Shaping an antibody Fv against an ECF sigma factor

The binder covers a largely helical surface of its target, the RNA polymerase sigma-24 subunit (ECF subfamily) from Actinomycetes. VH lies over a patch of alanines and leucines edged by acidic side chains, while VL faces an area rich in arginine.

Target sequence: MDGQARLEEFADYAAARQSHLKRTAFLLCGDWHEAQDLTQTALLNLCKAWPRAKRADSIDAYAQKTLINAYLGGRRKRIREREVHAAVAVTATPFAREDQPDLRLALLAALAELPPRGRAVVVLRFWADFSIEATAAALECSTGNVKSHSSRALVRLRELLGDSLADFEYSREGGQR

Starting design: VH: EVQLVESGGGLIQPGGSLRLSCVVSGFPFRYSVMSWIRQAPGKGLEWVSVIFIANPTKYADSVKGRFTISRDSSQNTLYLQMNSLRAEDTAVYYCARSNRVLDAWGQGTLVTVSS VL: DIQMTQSPSPLSASVGDRVTITCQASQDIDDELNWYQQKPGKAPKLLIHDADILEAGVPSRFSGSGSGTDFTFTISSLQPEDIATYYCQQDYTLPGTFGGGTKVEIK

Folding the sequences together gives this model.
Amino acid sequence: MDGQARLEEFADYAAARQSHLKRTAFLLCGDWHEAQDLTQTALLNLCKAWPRAKRADSIDAYAQKTLINAYLGGRRKRIREREVHAAVAVTATPFAREDQPDLRLALLAALAELPPRGRAVVVLRFWADFSIEATAAALECSTGNVKSHSSRALVRLRELLGDSLADFEYSREGGQR
Amino acid sequence: EVQLVESGGGLIQPGGSLRLSCVVSGFPFRYSVMSWIRQAPGKGLEWVSVIFIANPTKYADSVKGRFTISRDSSQNTLYLQMNSLRAEDTAVYYCARSNRVLDAWGQGTLVTVSS
Amino acid sequence: DIQMTQSPSPLSASVGDRVTITCQASQDIDDELNWYQQKPGKAPKLLIHDADILEAGVPSRFSGSGSGTDFTFTISSLQPEDIATYYCQQDYTLPGTFGGGTKVEIK
């Protein structure tokens, strides 16, 4: 494939999907700066792998896998930055439902309390609407492993949020329907 | 700079009550997971209680029903109310922040339960 | 509850020695294990999290490894300031449980 045509094709994809990738990155990182850096890293890696990504069953799934792999590879840095980003996230979230800032901040803090792999599972399954099979493929693990991590992560979220988790589910349903 | 400062320890008779405080600064306390960990003299670390982001709580079996963890986010203060104290509750009590891991600890306050 | 078994305890070594401490979980905890250092009279300090990730500002002579049930903490060249008790802790289930500790002394 001609290098110019390949670059144009990738650029069109990136322009169309960059915002969605950045929102996913924000749920993982809790900060717009880190989310932007992660998204750019993922887009760079996707560009390098564009011939393989084009032949995948889903380019969007491939891109999300690329983002998640970049996120998991940087776990040490993100733990340190979570301390700072939990404070900063108050001011710069793409999910600002104008009437529920406390619930939004509690959810972001709760996601930050999940182990990185459990957090990735929750974000892929319930924010990005990946199937169990697609999540397993993205994380390069078994479907049983995805179910186990999902179950543990949901138990942890209920411990962290208590009754507030039910409020989030109600608000999400109301806001999205 | 993250700071955690415990206070309220002291000498108390068995069956007595004591309230520990931990004043914090340098992080968003309202949305933090906070724990009390204790260490009996010459012994290892033992988790006592945790308060989660939206204020659910959990307790070690050895203190359940006797101890109550709570917080006042407006005062940046974590509390541990200790009732029906026993000799085996003698320990240094630390407050600690969880940011997925226990990455910040206070210097501790000593509770001695003795006749 | 997940039980954490730590060995050896105690441990004596000379300055410059390689020191190894092990920690075993009663069930698979993936890589969700942390290591703390407690110097005499001081509060514990986080050194390593997620089995092998060094906390910021921690000297590179400290390292960790392992997954599943068996974990290892290593000081590559023991220094006098490393006299402390070292604890492992699982955070696979909340709240996490600690190992019994390993007191490291200089011969």
């Amino acid at each position: 494939m001609d290098g110019q045509a390949r670059l144009e094709e990738f650029a069109d994809y990136a322009a169309a999907r960059q915002s969605h990738l950045k929102r996913t990155a924000f749920l993982l990182c809790g900060d717009w700066h880190e989310a932007q850096d992660l998204t750019q890293t993922a887009l760079l890696n996707l560009c390098k792998a564009w011939p393989r990504a084009k032949r995948a069953d889903s380019i969007d799934a491939y891109a999300q896998k690329t983002l998640i792999n970049a996120y998991l590879g940087g776990r040490r840095k993100r733990i340190r930055e979570r301390e700072v980003h939990a404070a900063v996230a108050v001011t710069a979230t793409p999910f600002a439902r104008e009437d529920q800032p406390d619930l939004r901040l509690a959810l972001l803090a709760a996601l930050a309390e999940l182990p990185p792999r459990g957090r990735a599972v929750v974000v892929l399954r319930f924010w990005a609407d990946f199937s169990i099979e697609a999540t397993a493929a993205a994380l390069e693990c078994s479907t049983g492993n995805v179910k186990s991590h999902s179950s543990r992560a949901l138990v942890r979220l209920r411990e962290l949020l208590g009754d507030s988790l039910a409020d989030f589910e109600y608000s999400r349903e109301g806001g999205q329907r | 700079e993250v700071q955690l400062v415990e206070s309220g320890g002291g000498l108390i008779q068995p069956g007595g009550s004591l309230r520990l405080s931990c004043v914090v600064s340098g992080f968003p306390f309202r949305y933090s997971v906070m724990s009390w960990i204790r260490q009996a003299p010459g012994k290892g670390l033992e988790w006592v209680s945790v308060i989660f982001i939206a204020n659910p709580t959990k307790y070690a079996d050895s203190v359940k029903g006797r101890f109550t963890i709570s917080r006042d986010s407006s005062q940046n203060t974590l509390y541990l109310q200790m009732n029906s104290l026993r000799a085996e509750d003698t320990a240094v009590y630390y407050c600690a922040r969880s940011n997925r891991v226990l990455d910040a600890w206070g210097q501790g306050t000593l509770v001695t339960v003795s006749s | 509850d997940i039980q954490m078994t730590q060995s050896p305890s105690p441990l004596s070594a000379s300055v410059g020695d390689r020191v190894t401490i092990t920690c075993q979980a009663s069930q698979d905890i993936d890589d969700e294990l942390n290591w703390y250092q407690q110097k005499p009279g001081k509060a514990p300090k986080l050194l390593i999290h997620d089995a092998d990730i060094l906390e910021a500002g921690v000297p590179s002579r400290f390292s960790g490894s392992g997954s599943g049930t068996d974990f290892t903490f290593t000081i590559s060249s023991l220094q006098p300031e490393d006299i402390a008790t070292y604890y492992c802790q699982q955070d696979y289930t909340l709240p996490g449980t600690f190992g019994g500790g390993t007191k490291v002394e200089i011969k």

All structures and outcomes here come from computation, and none has been measured in an experiment. Numbering runs sequentially along each chain rather than by an antibody scheme. Binder residues are marked VH or VL, and unmarked residues belong to the target.

1. What is the expected affinity change for the variant with VH I53T and VH R100I? In CDR-H2, VH Ile53 rests against Ala106, Ala109, Ala110 and Leu160. In CDR-H3, VH Arg100 lies along Glu113, Leu114 and Pro115, near the like charge of Arg82. A large decrease is expected. The variant cannot be placed reliably on the target. A smaller, polar threonine may suit the hydrophobic patch poorly, but either mutation could be responsible.

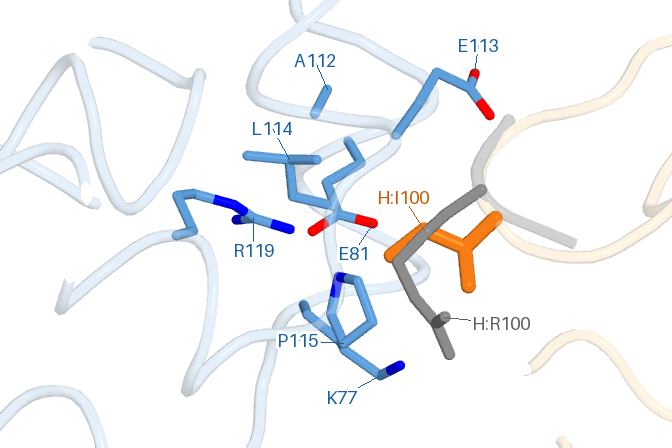
VH R100I near Glu113, Leu114 and Pro115, with the old side chain gray, the new one orange and target residues blue. Each close-up shows one of several predicted models, with close polar atoms joined by dashes; the text goes by what most predictions agree on, which may be fewer bonds.

2. Is the variant with VH R100Y and VL Y92F predicted to bind less well than the starting design? VH Arg100 hydrogen-bonds through its backbone to Glu113, while VL Tyr92 in CDR-L3 leans on Arg152 and makes backbone hydrogen bonds to Arg152 and Arg156. Yes, weaker binding is predicted. No dependable arrangement emerges to show which mutation causes the loss.

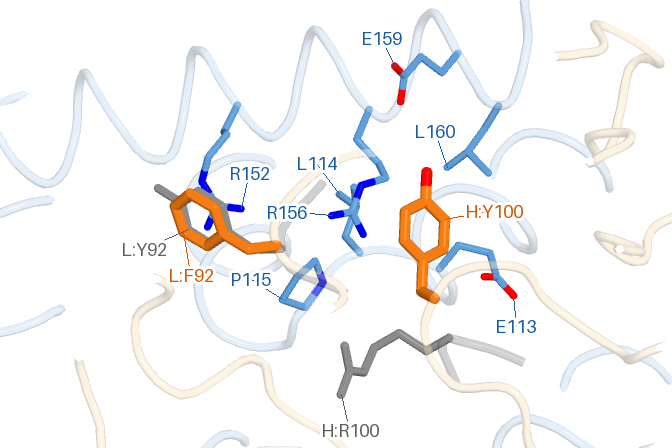
VH R100Y and VL Y92F overlaid on the earlier pose, with Glu113, Pro115, Arg152 and Arg156.

3. Are VH F52Y and VH R100L expected to leave the target bound more firmly? VH Phe52 in CDR-H2 touches Glu159 and Leu160, and VH Arg100 covers Glu113 through Pro115. No, the target is predicted to be bound far less firmly. The variant's position is too uncertain to tell the effect of the added hydroxyl from that of the lost arginine.

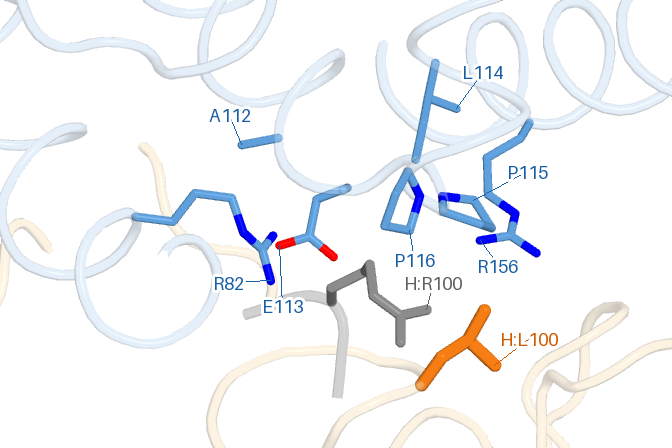
VH R100L overlaid on the earlier pose, with Arg82, Glu113, Leu114 and Pro115.

4. Does pairing VH A54S with VH N99E improve, impair or maintain predicted binding? VH Ala54 in CDR-H2 touches Leu161 and shares a backbone hydrogen bond with Leu160. VH Asn99 in CDR-H3 only grazes Arg82, Glu83 and Glu113. The pair is predicted to impair binding, and the variant has no clear bound position. A hydroxyl beside leucines could be unfavorable, as could a new acid near two glutamates.

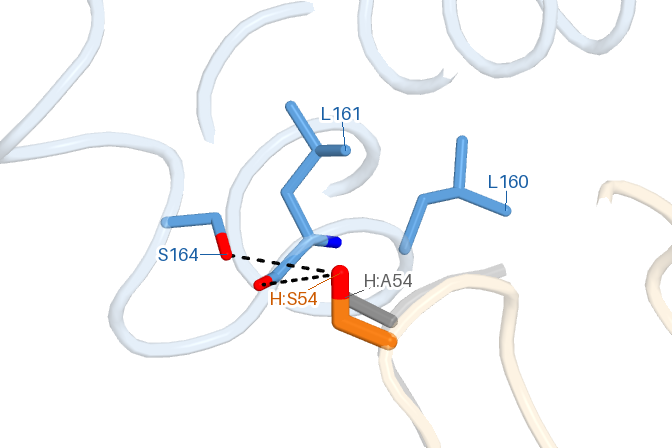
VH A54S beside Leu160, Leu161 and Ser164.

5. Were the binder to carry VH A54W alone, replacing the small methyl group against Leu161, how would it fare? Worse than the starting design, by prediction. The complex is again poorly defined, and the large, rigid indole may be hard to fit so near the target's backbone. The starting design remains the best so far.

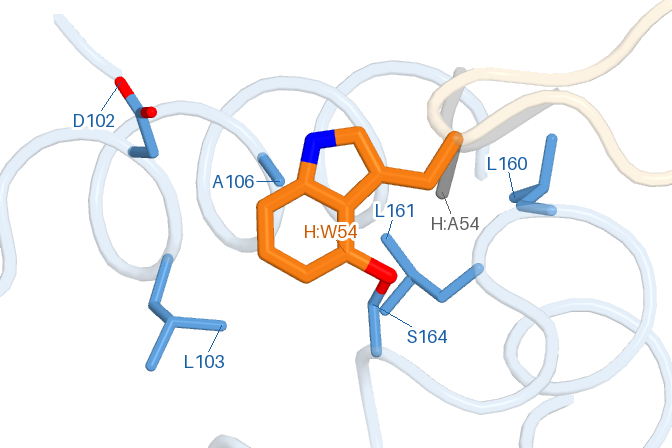
VH A54W among Asp102, Ala106, Leu160 and Leu161.

6. What affinity change is expected from VH P56N, which replaces a CDR-H2 proline resting on Leu160? An increase is expected, and the mutation is carried forward. VH Asn56 hydrogen-bonds to the backbone of Glu159. Backbone carbonyls near the end of a helix often lack partners, so an amide probably offers more here than the proline ring does.

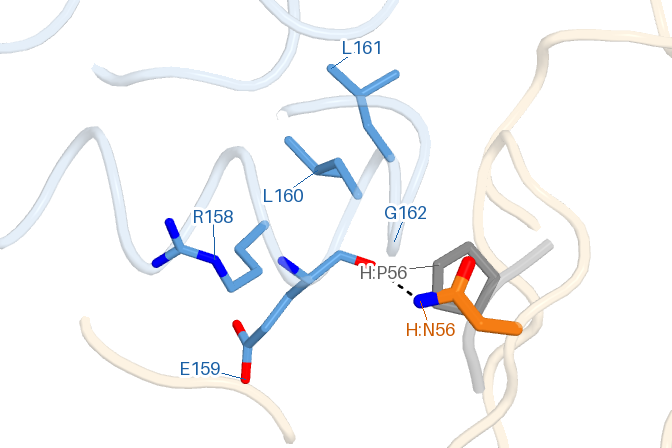
VH P56N beside Glu159, Leu160 and Gly162.

7. Is weaker binding expected with VH A54M and VH R100Y? In the best design so far, VH Ala54 meets Leu160 and Leu161, and VH Arg100 runs along Glu113 through Pro115, close to the positive Arg119. No, better binding is expected, and both mutations are kept. The binder shifts: VH Met54 reaches Leu161 and Ser164 but gives up the backbone bond, and VH Tyr100 lies against Arg156 and Leu160 and hydrogen-bonds to Glu159. VL Glu32 gains a salt bridge to Arg156, while VH Lys58 loses one to Glu159. Flexible hydrophobic packing and reduced repulsion may both help, though neither mutation is isolated. The same tyrosine is part of variant 2, which fares worse, so context seems to matter.

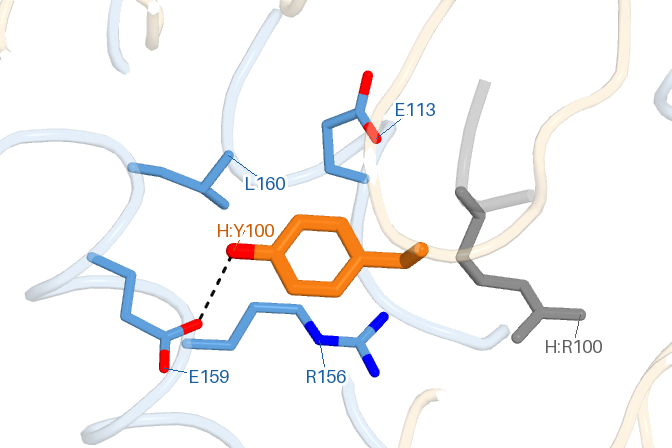
VH R100Y with Glu113, Arg156, Glu159 and Leu160, the earlier binder overlaid on the variant's pose.

8. Is the target expected to be held more firmly with VL E55Y and VL Y92F? VL Glu55 in CDR-L2 forms a salt bridge with Arg80, and VL Tyr92 lies against Arg152. No, the target is predicted to be held about as firmly, and neither mutation is kept. VL Tyr55 finds no lasting contact, while VL Phe92 still leans on Arg152. A new salt bridge from VH Asp103 to Arg82 may offset the one lost.

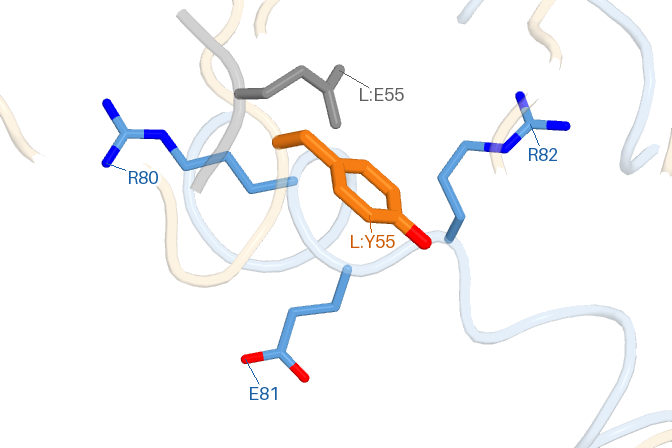
VL E55Y near Arg80, Glu81 and Arg82.

9. Do VH V33I and VH S98W improve, impair or maintain predicted binding? Both original residues meet Glu113: VH Val33 in CDR-H1 by packing, VH Ser98 in CDR-H3 by a hydrogen bond. The mutations are predicted to impair binding severely. No reliable complex results, perhaps because two enlarged side chains crowd the same glutamate.

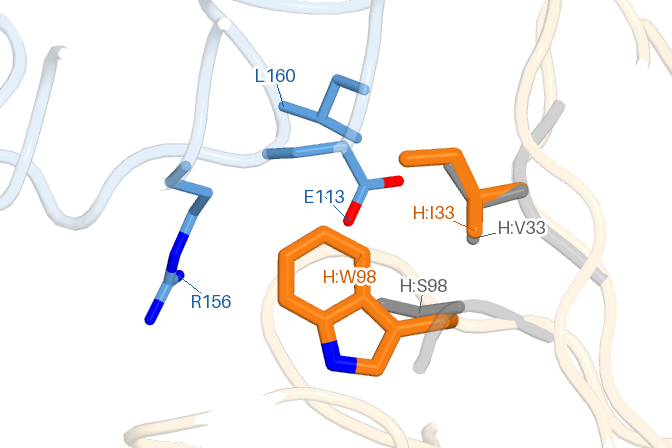
VH V33I and VH S98W overlaid on the earlier pose, with Glu113, Arg156 and Leu160.

10. Were the binder to carry VH S98R and VL H49Q, how would it fare? VH Ser98 hydrogen-bonds to Glu113, and the framework residue VL His49 now has no consistent contact. The variant is predicted to fare better than the best design so far, and both mutations are carried forward. VH Arg98 forms a salt bridge with Glu113, despite the nearby Arg156, and VL Gln49 touches Ile79. As the binder shifts, VH Tyr100 leaves Arg156, Glu159 and Leu160 for Glu113 and Leu114, and VH Asn55 hydrogen-bonds to Glu98. The new charge pair is a plausible source of the gain, though the glutamine may share in it.

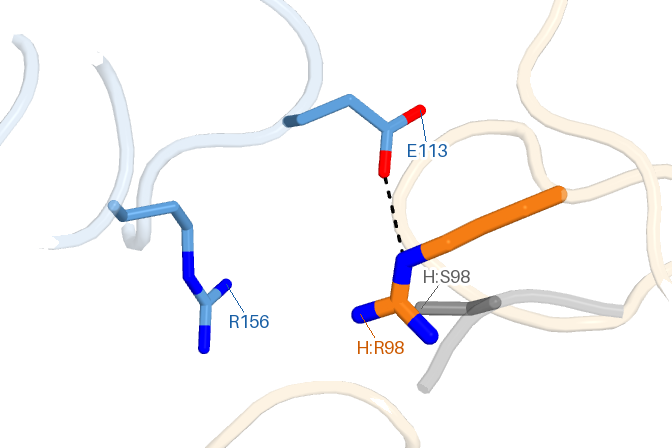
VH S98R with Glu113 and Arg156.

11. What is the expected affinity change for VH F52L, which replaces the ring lying on Leu160? None to speak of is predicted, and the phenylalanine stays. VH Leu52 also touches Leu160, which suggests that a nonpolar side chain serves here without being aromatic. Two contacts with Glu98, from VH Arg30 and VH Asn55, lapse at no evident cost.

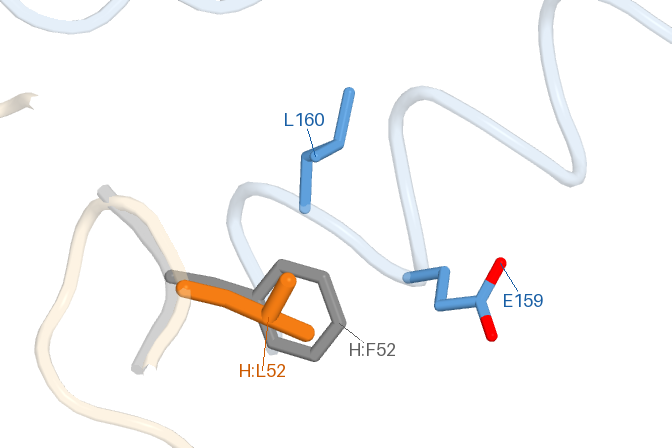
VH F52L beside Glu159 and Leu160.

12. Is the variant with VH P28I and VH R98S expected to bind less well than the best design so far? VH Pro28 in CDR-H1 has no stable contact, while VH Arg98 pairs with Glu113. Yes, much weaker binding is predicted. VH Ile28 just brushes Ala86, and VH Ser98 offers Glu113 only a hydrogen bond. The binder shifts, returning VH Tyr100 to Arg156, Glu159 and Leu160. This fits a valuable salt bridge, although losing the proline may also contribute.

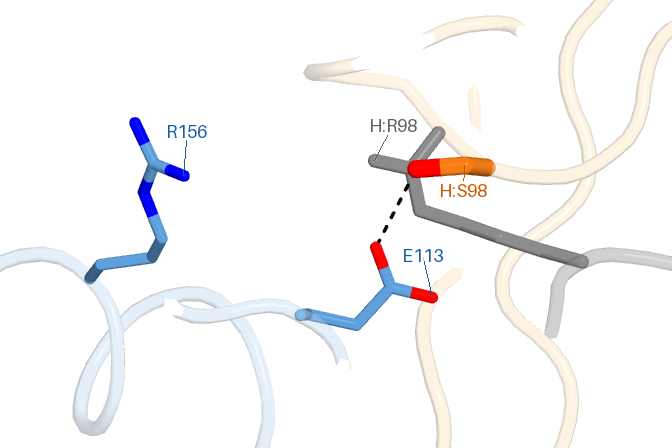
VH R98S with Glu113 and Arg156.

13. Is VH P28R alone, replacing that proline with no regular target partner, expected to leave the target bound more firmly? No, less firmly, according to the prediction. VH Arg28 skims Val90 and Leu105, while VH Val33 loses its packing against Glu113 and two contacts with Glu98 disappear. The proline may help by holding CDR-H1 in shape, so the loss in variant 12 cannot be assigned wholly to VH R98S.

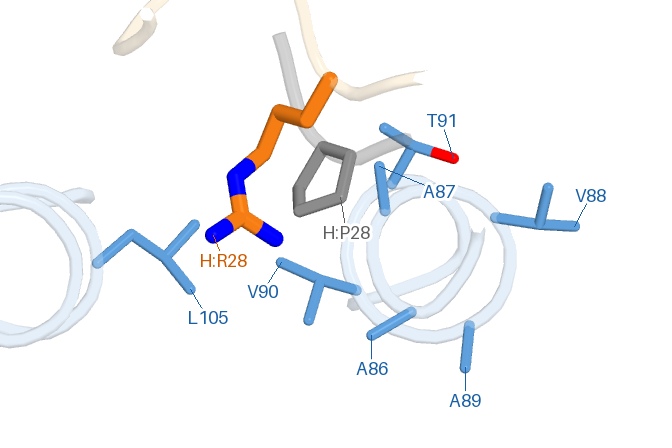
VH P28R near Ala86, Ala87, Val90 and Leu105.

14. Does combining VH K58G with VL Y92A improve, impair or maintain predicted binding? VH Lys58 in CDR-H2 now hardly reaches Glu159, whereas VL Tyr92 lies against Arg152 and hydrogen-bonds to it and to Arg156. The combination is predicted to impair binding. VH Gly58 has no lasting contact, VL Ala92 keeps only the backbone bond to Arg156, and VL Glu32 loses its salt bridge to Arg152. A loosened hold on Arg152 seems the likelier cause, though glycine could also make VH more flexible.

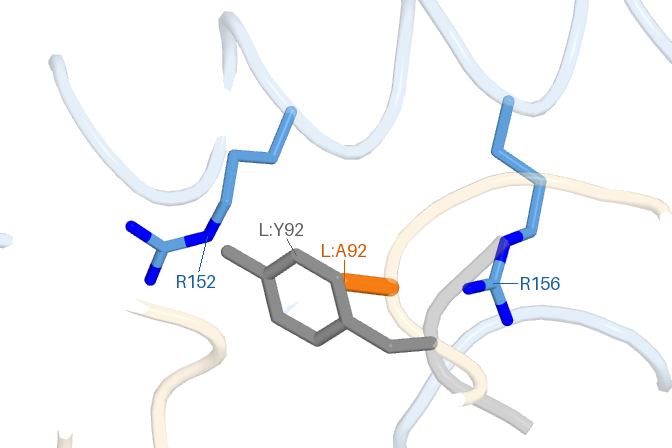
VL Y92A with Arg152 and Arg156.

15. Were the binder to carry VH N55G, removing the CDR-H2 amide that hydrogen-bonds to Glu98, how would it fare? It is predicted to be on par with the best design so far, and the asparagine stays. VH Gly55 makes no consistent contact, so this bond to a target loop probably adds little.

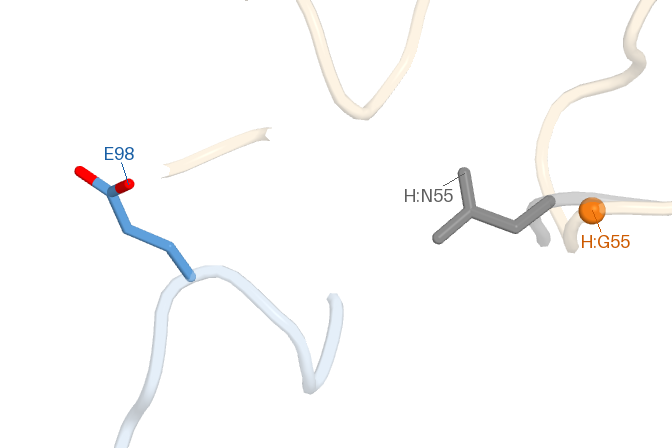
VH N55G beside Glu98.

The best design overall carries VH A54M, P56N, S98R and R100Y together with VL H49Q. It is predicted to bind far better than the starting design, and its interface is modelled with confidence.

Final design: VH: EVQLVESGGGLIQPGGSLRLSCVVSGFPFRYSVMSWIRQAPGKGLEWVSVIFIMNNTKYADSVKGRFTISRDSSQNTLYLQMNSLRAEDTAVYYCARRNYVLDAWGQGTLVTVSS VL: DIQMTQSPSPLSASVGDRVTITCQASQDIDDELNWYQQKPGKAPKLLIQDADILEAGVPSRFSGSGSGTDFTFTISSLQPEDIATYYCQQDYTLPGTFGGGTKVEIK

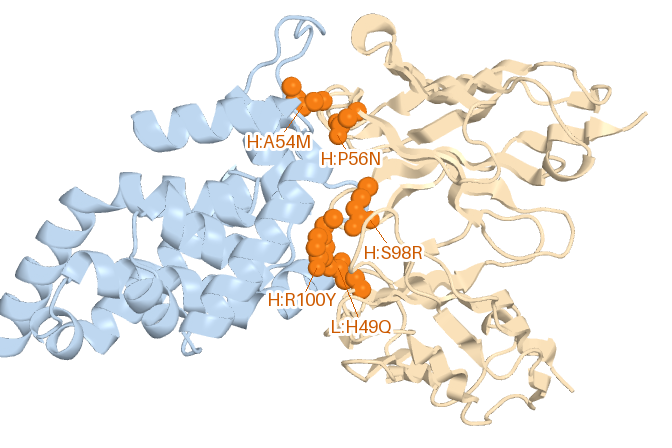
The whole final complex, with the target pale blue, the binder pale orange and the side chains that differ from the start as orange spheres.

On the alanine and leucine patch of this target, the predictions favor nonpolar side chains from CDR-H2. VH Ile53 spans Ala106, Ala109, Ala110, Leu160 and Leu161, the flexible VH Met54 reaches Pro101, Leu161 and Ser164, and either phenylalanine or leucine at VH 52 covers Leu160. At the patch's edge they favor VH Asn56, bonded to the backbone of Glu159, which is the only gain traced to a single mutation.

Around Glu113, the favored arrangement has a positive VH Arg98 and a compact VH Val33, with VH Tyr100 lying along Glu113 through Pro115, though the evidence comes from paired mutations. VL meets the target's arginines with acids: VL Glu32 pairs with Arg152 and Arg156, VL Asp50 with Arg75 and VL Asp52 with Arg76. An aromatic ring at VL 92 appears useful against Arg152, whereas the side chain at VH 55 seems dispensable.

The predictions argue against tryptophan at VH 54 and against replacing VH Pro28, despite its lack of contacts. With less certainty, because the mutations come in pairs, they also disfavor small polar residues at VH 53 and 54, isoleucine or leucine at VH 100, bulkier hydrophobic residues at VH 33 and 98, and removal of the ring at VL 92.